# Reading a minibinder interface on a SnoaL-like protein

The target is a bacterial SnoaL-like domain-containing protein. The site of interest combines helical surface with neighbouring strands and loops.

Target sequence: MDDYTALDPFFDVIRRGLDGLVDGDHFFDFFADDAVTEYVVTVPGYPRQVDSRAALMDLYRPYGDTIRLTGADDLRVHHDREQGVVVLEYRCHGKLVATGAPYQNRFVSIITIQDRKIVHWRDYLDSLAVVTALGS

The binder is a 69-residue miniprotein with two helices.

Starting sequence: SEFLRNLAMVAYRAFIALSKVSGLIRRIEENPSPSDTQKEILKRLKRLKAANKKVIEEAHEIMQLYRAQ

Folding the sequences together gives this model.
Amino acid sequence: MDDYTALDPFFDVIRRGLDGLVDGDHFFDFFADDAVTEYVVTVPGYPRQVDSRAALMDLYRPYGDTIRLTGADDLRVHHDREQGVVVLEYRCHGKLVATGAPYQNRFVSIITIQDRKIVHWRDYLDSLAVVTALGS
Amino acid sequence: SEFLRNLAMVAYRAFIALSKVSGLIRRIEENPSPSDTQKEILKRLKRLKAANKKVIEEAHEIMQLYRAQ
Repeated sequence: MDDYTALDPFFDVIRRGLDGLVDGDHFFDFFADDAVTEYVVTVPGYPRQVDSRAALMDLYRPYGDTIRLTGADDLRVHHDREQGVVVLEYRCHGKLVATGAPYQNRFVSIITIQDRKIVHWRDYLDSLAVVTALGS
Repeated sequence: SEFLRNLAMVAYRAFIALSKVSGLIRRIEENPSPSDTQKEILKRLKRLKAANKKVIEEAHEIMQLYRAQ
């Protein structure tokens, strides 16, 4: 059984940011089957994009083996109702599993919603945050 | 300091490897009827996961010692 609980604070902040705009009980349920997720800045070890909800689930499956998130905050929501685009700014906090060192990152996610499902997600984040945490 | 930056990059490469190996392990574990070869591959992947975790741990310890001087 897959365990995504290390991402729960992230899932919760996204649910709050998209409140009333998407259907589904869990984070992955918000996505259309063929939703595209793009990593606009370099995220080492990640592909430039994945082309389905299933591929995103595969990408995130091992997340908790390396990072466990403990909080997410500083949410700001910018909604272009005409274009169906939501921009979320938020911060995540956690720890590196191997060392216990504190980890923080800050994100901008540009999310396109059609028919109450996410169809496109573009992610910006601090590509050096893990390196910084490993050197702390 | 260049020493600490280089060591952090060593740890980071192991961090990426740890993530990739974990994914490979989960993929093999999806098979309810693995062959003897797949069982041996799984065993070695688990060793590889442990090795990369140890690289991260040792790099962390060295960085702590370096900062304490």

Each trial makes one or two swaps in the parent, the best design so far. All structures and changes in binding described here are computed predictions, not laboratory observations.

## Trial 1: E30D

The starting design cannot be placed reliably on the target, so binder E30, in helix 1, has no contacts to read. What happens if this acid is shortened by one carbon?

Prediction: E30D is a better predicted binder and becomes the parent. The complex is now well defined, with a salt bridge from D30 to target R61. The shorter side chain may hold its charge in a more useful place.

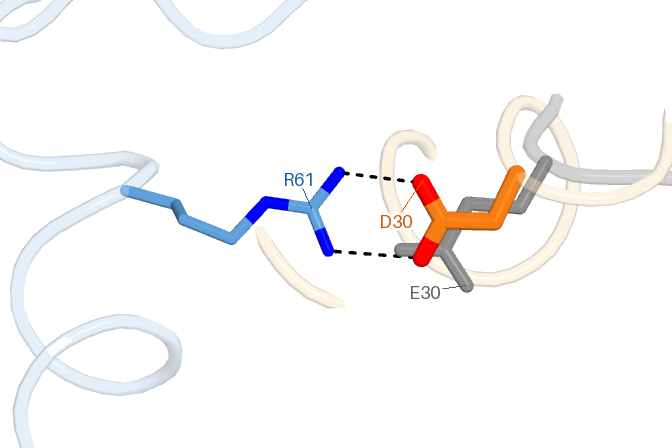
E30D beside target R61, with the old side chain gray, the new one orange and the target residue blue. Throughout, dashed lines are the polar contacts of just the one model drawn; the text counts only contacts that most of the models share.

## Trial 2: I16R

Binder I16, in helix 1, rests against target loop residue P44. How does arginine fare there?

Prediction: The variant ranks far lower, and the parent stays. No reliable pose emerges. A proline ring offers nonpolar surface, probably a poor partner for a long, charged side chain.

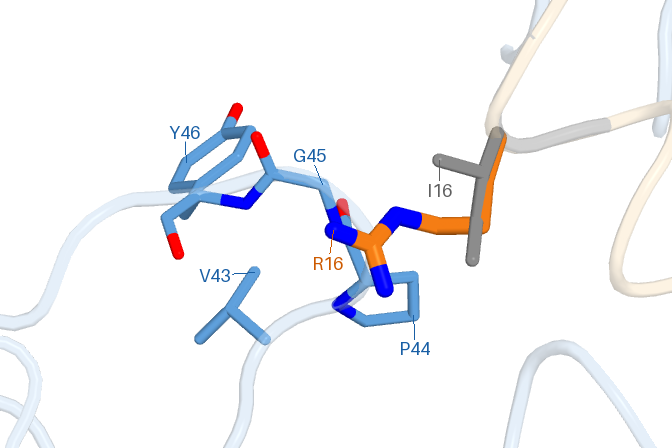
I16R laid onto the parent's pose, with target V43, P44, G45 and Y46.

## Trial 3: F15Y+M63Q

Binder F15, in helix 1, sits among target T66, I67, V130 and L134, while M63, in helix 2, meets target G135. What comes of making both more polar?

Prediction: This is a far poorer predicted binder, and neither swap is kept. Its placement is uncertain. Burying a hydroxyl or giving up methionine's greasy contact could be costly, but the pair cannot tell us which matters.

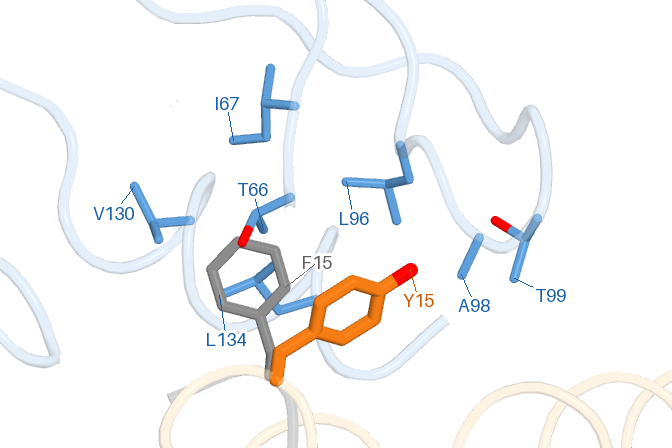
F15Y with target T66, I67, L96, A98, T99, V130 and L134.

## Trial 4: L18H

Binder L18, in helix 1, leans on target T66. Can histidine take its place?

Prediction: L18H ranks far lower and is dropped. The binder has no dependable pose. Leucine plausibly covers threonine's methyl group better than a polar ring does.

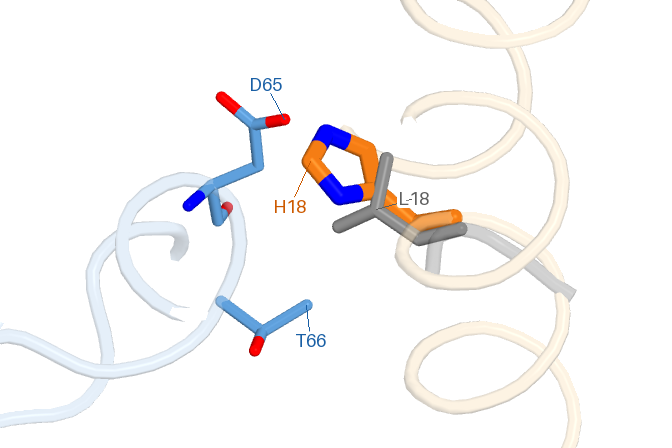
L18H laid onto the parent's pose, beside target D65 and T66.

## Trial 5: Y12D

In helix 1, binder Y12 spans target P44, V131 and L134. What does aspartate do here?

Prediction: It gives a far poorer predicted binder, so Y12 stays. The complex becomes ill defined. A short acid probably cannot cover these nonpolar residues, and its charge would be costly to shield from water.

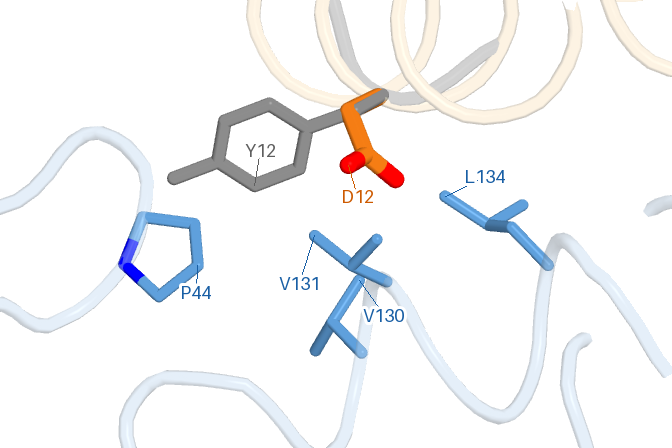
Y12D laid onto the parent's pose, with target P44, V130, V131 and L134.

## Trial 6: F15V

Return to binder F15 and its target neighbours T66, I67, V130 and L134. Is a smaller hydrophobic residue enough?

Prediction: F15V ranks far below the parent and is set aside. With no trustworthy pose to inspect, we can only infer that valine leaves empty much of the space the ring fills.

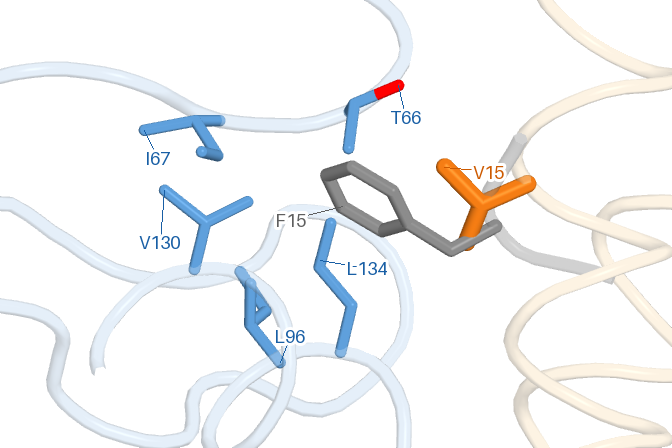
F15V with target T66, I67, L96, V130 and L134.

## Trial 7: R26D

Binder R26, in helix 1, lies along target R61 and P62, hydrogen-bonds to the R61 backbone and forms a salt bridge with target D65. What if its charge is reversed?

Prediction: R26D is a far poorer predicted binder and is discarded. It cannot be positioned reliably. Aspartate lacks arginine's reach and is likely repelled by target D65.

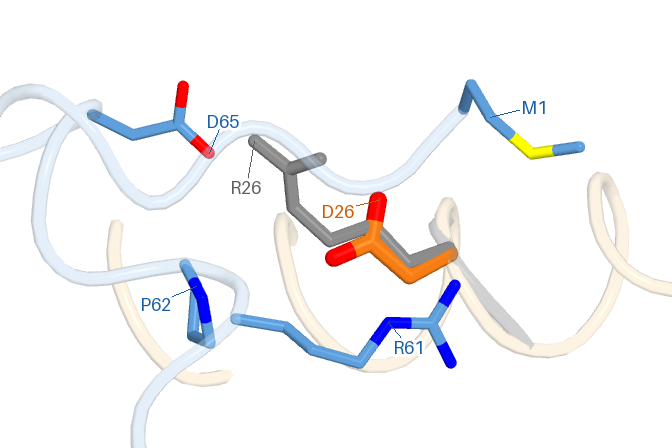
R26D laid onto the parent's pose, with target M1, R61, P62 and D65.

## Trial 8: K53H

On helix 2, binder K53 touches target loop residue A98. Does a swap to histidine matter?

Prediction: The ranking is about the same, and the parent keeps K53. H53 also touches target A98. Elsewhere, binder L18 gains contact with target D65, while R26 loses its hydrogen bond to the target R61 backbone. Either side chain seems able to supply the simple contact with alanine.

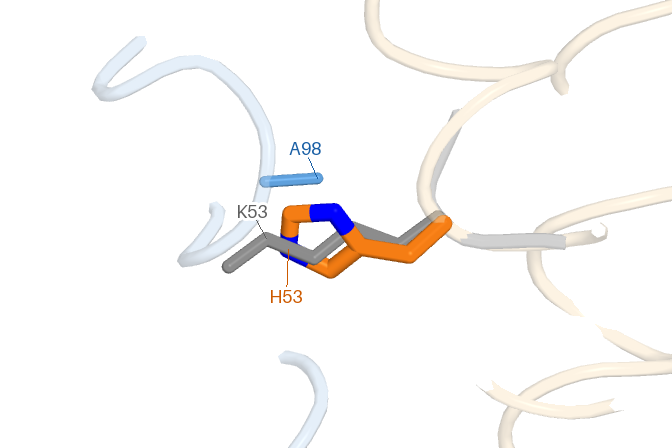
K53H beside target A98.

## Trial 9: Y12M+I16Y

Binder Y12 and I16 both meet target P44, and Y12 also reaches target V131 and L134. What if the aromatic ring moves to position 16, with methionine at 12?

Prediction: The pair ranks far lower and is not carried forward. No convincing pose appears. Both new residues can make nonpolar contacts, so shape probably matters here too, though neither swap can be blamed alone.

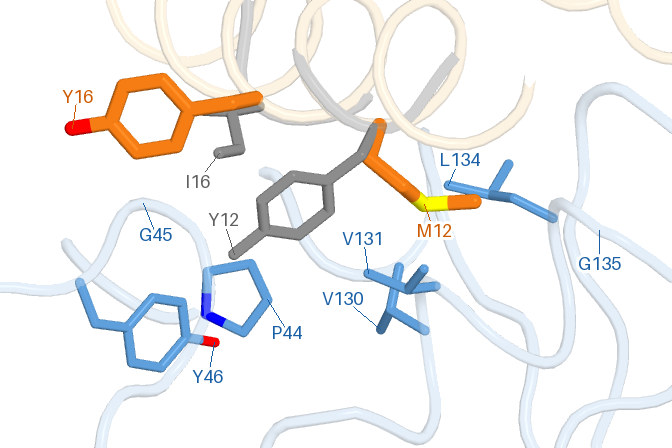
Y12M+I16Y laid onto the parent's pose, with target P44, G45, Y46, V130, V131, L134 and G135.

## Trial 10: R26Y

Binder R26 covers target R61 and P62 and pairs its charge with target D65. How does neutral tyrosine compare?

Prediction: R26Y is a far better predicted binder and is the new parent. Y26 still covers target R61 and P62 and hydrogen-bonds to D65, without the salt bridge or the backbone bond. Binder L18 shifts from target T66 to D65. Tyrosine may fit this surface more comfortably than arginine while still reaching the acid, but the contacts do not explain the size of the gain.

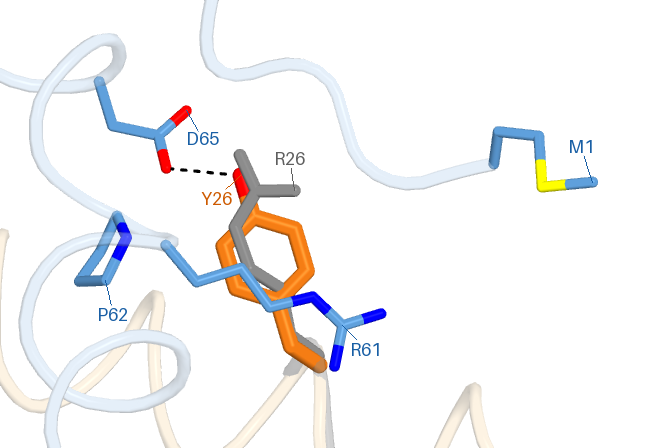
R26Y with target M1, R61, P62 and D65.

## Trial 11: E57Q

Binder E57, in helix 2, only grazes target A98. What follows from turning its acid into an amide?

Prediction: E57Q ranks higher and joins the parent. Q57 settles against target A98 and hydrogen-bonds to its backbone. Removing the negative charge probably lets the side chain lie closer to this loop, so the hydrogen bond need not be the cause.

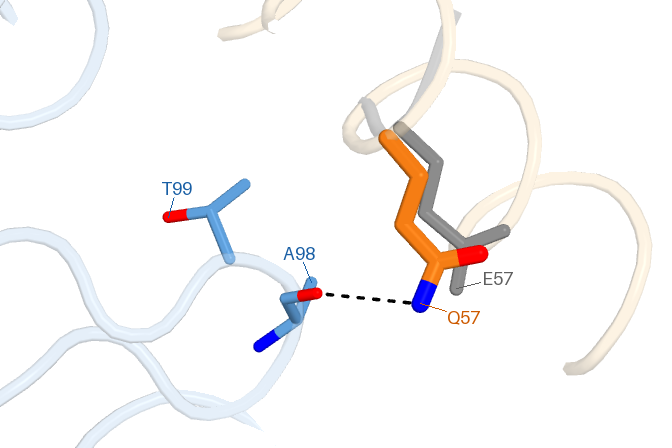
E57Q beside target A98 and T99.

## Trial 12: I56F

Next door, binder I56 also contacts target A98. What does a larger hydrophobic side chain bring?

Prediction: The result is a far poorer predicted binder, and I56 stays. F56 reaches target L96, A98, T99 and L134. Binder Y12 gains a hydrogen bond to the target S127 backbone, M63 meets target L134, and R67 meets target G135. However, binder Y12 and F15 both lose target L134, and L18 loses target D65. The ring appears to win its contacts by disturbing those of helix 1.

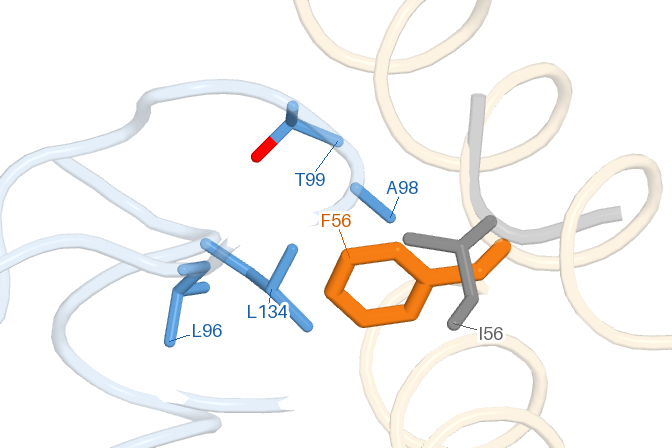
I56F with target L96, A98, T99 and L134.

## Trial 13: R27K

Binder R27, in helix 1, has no lasting contact with the target. Does lysine change anything?

Prediction: R27K ranks about level with the parent, which stays as it is. K27 has no regular partner either, and keeping the charge at such a position presumably disturbs little.

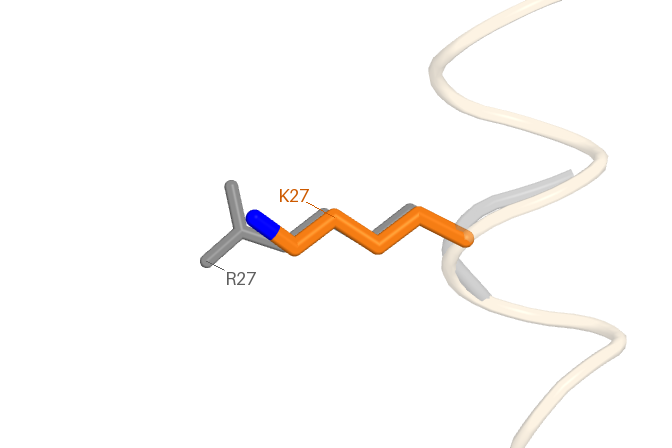
R27K, with no target residue near enough to draw.

## Trial 14: Y26S

Binder Y26 lies over target R61 and P62 and offers its hydroxyl to target D65. Can serine's hydroxyl do that job?

Prediction: Y26S ranks far lower and is rejected. S26 touches only target R61. Binder S22 now meets target P62, L18 loses target D65, and D30 comes near the like charge of target D2. Serine seems too short to span the patch.

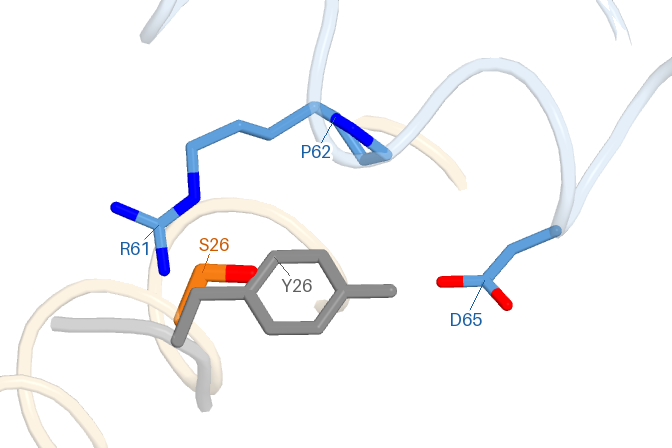
Y26S with target R61, P62 and D65.

## Trial 15: G23R+Y26Q

Binder G23 just brushes target P62, one helical turn from Y26 and its target partners R61, P62 and D65. How do arginine at 23 and glutamine at 26 fare together?

Prediction: They make a far poorer predicted binder, and the parent stands. R23 contacts target L59. Q26 rests on target R61 and hydrogen-bonds to it and to the target D58 backbone. Binder S22 gains target P62, but K20 loses its bond to the target G45 backbone. Added bulk at 23 or the lost link from 26 to target D65 might be responsible; this trial cannot separate them.

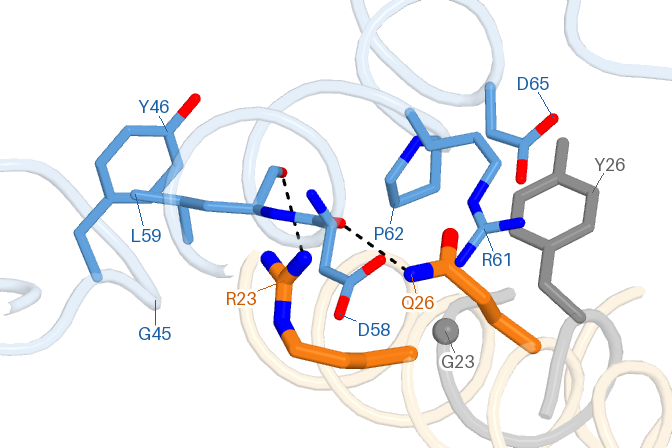
G23R+Y26Q with target G45, Y46, D58, L59, R61, P62 and D65.

## Trial 16: A8V+R27K

Binder A8, early in helix 1, scarcely reaches target G135, and R27 has no regular partner. What do valine and lysine do in combination?

Prediction: The pair ranks higher, and both swaps enter the parent. V8 sits against target G135 and K27 remains free, while binder R67 loses a hydrogen bond to the target S136 backbone. Since R27K alone makes little difference in the same parent, A8V probably supplies the gain by filling space beside the glycine.

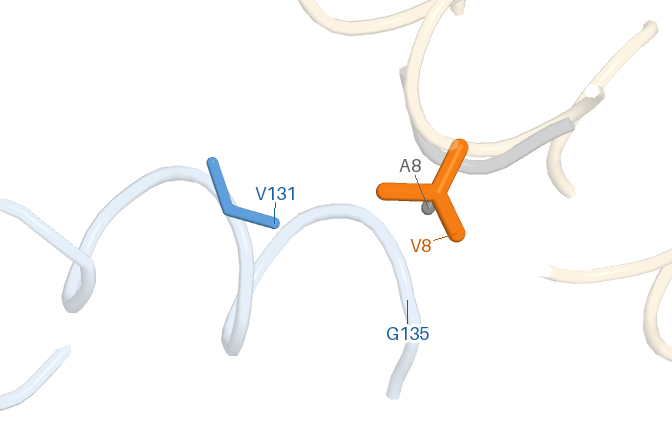
A8V beside target V131 and G135.

## Trial 17: F15V

Binder F15 still nestles among target T66, I67, V130 and L134. How does valine fare in the present parent?

Prediction: F15V is a poorer predicted binder, so F15 is retained. This time the pose holds. V15 keeps target T66 and L134 but misses I67 and V130, and binder L18 loses target T66. Valine again seems too small, though the swaps adopted since trial 6 may cushion the loss.

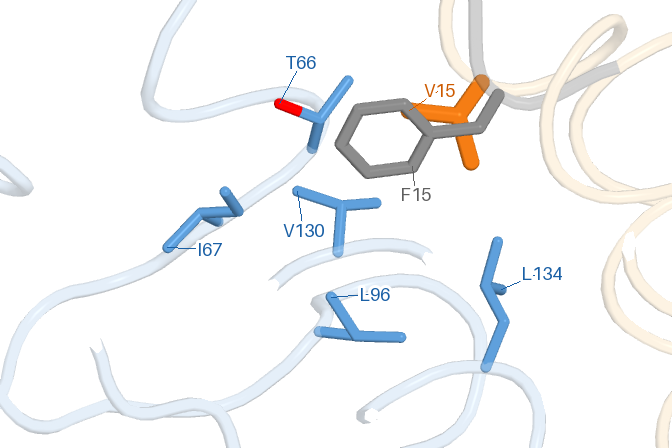
F15V among target T66, I67, L96, V130 and L134.

## Trial 18: Q57M

Binder Q57 touches target A98 and hydrogen-bonds to its backbone. What happens with nonpolar methionine?

Prediction: The ranking hardly moves, and Q57 stays. M57 keeps the contact without the hydrogen bond. This suggests that glutamine's advantage over glutamate lies mainly in being uncharged and fitting against the loop.

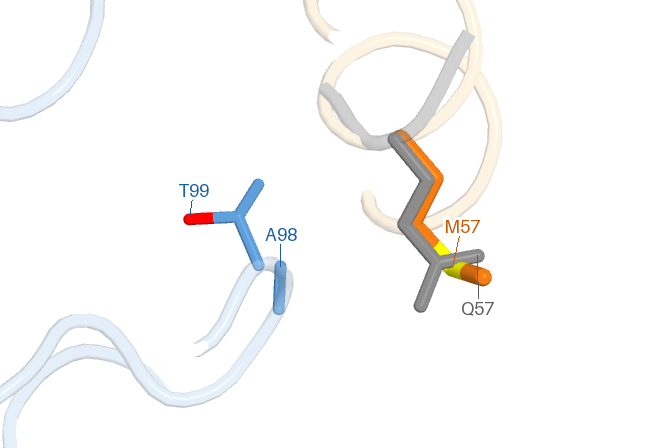
Q57M beside target A98 and T99.

## Trial 19: Y26K

Binder Y26 bridges target R61, P62 and D65. Can lysine stand in for it?

Prediction: Y26K is about as good a predicted binder as the parent, which keeps Y26. K26 lies along target R61 and P62, makes a backbone hydrogen bond with R61 and forms a salt bridge with target D65. A ring therefore seems optional if the side chain spans the patch and complements the acid. Arginine makes similar contacts, so these do not explain why it trails tyrosine.

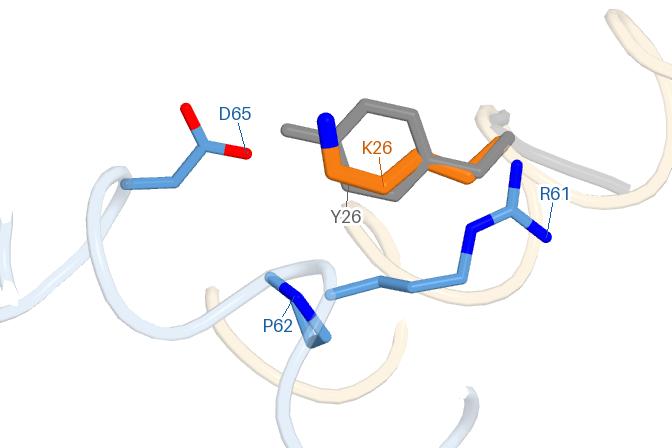
Y26K with target R61, P62 and D65.

## The final design

The best design carries A8V+R26Y+R27K+E30D+E57Q. It is a far better predicted binder than the start, with a confidently modelled interface.

Final sequence: SEFLRNLVMVAYRAFIALSKVSGLIYKIEDNPSPSDTQKEILKRLKRLKAANKKVIQEAHEIMQLYRAQ

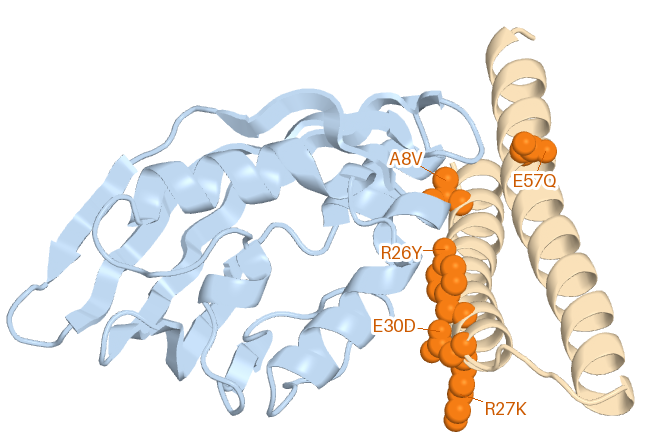
The final complex, with the target pale blue, the binder pale orange and side chains that differ from the start as orange spheres.

## What this target wants from a binder

The predictions favor a closely fitted hydrophobic face on helix 1. Binder F15 fills the space among target T66, I67, V130 and L134, and Y12 spans target P44, V131 and L134. Around them, aliphatic side chains suit the surface: I16 at target P44 and G45, L18 at target T66, and V8 at target G135. Avoid shrinking F15 or putting charged or more polar residues at 12, 16 or 18.

Farther along, they favor tyrosine or lysine at binder position 26, long enough to cross target R61 and P62 and engage D65, and they disfavor short serine or aspartate there. At binder position 30, aspartate is preferred to glutamate and pairs with target R61.

On helix 2, the predictions favor modest contacts with target A98: uncharged glutamine or methionine at 57, lysine or histidine at 53, and isoleucine at 56. Avoid phenylalanine at 56, whose extra contacts appear to come at the expense of helix 1.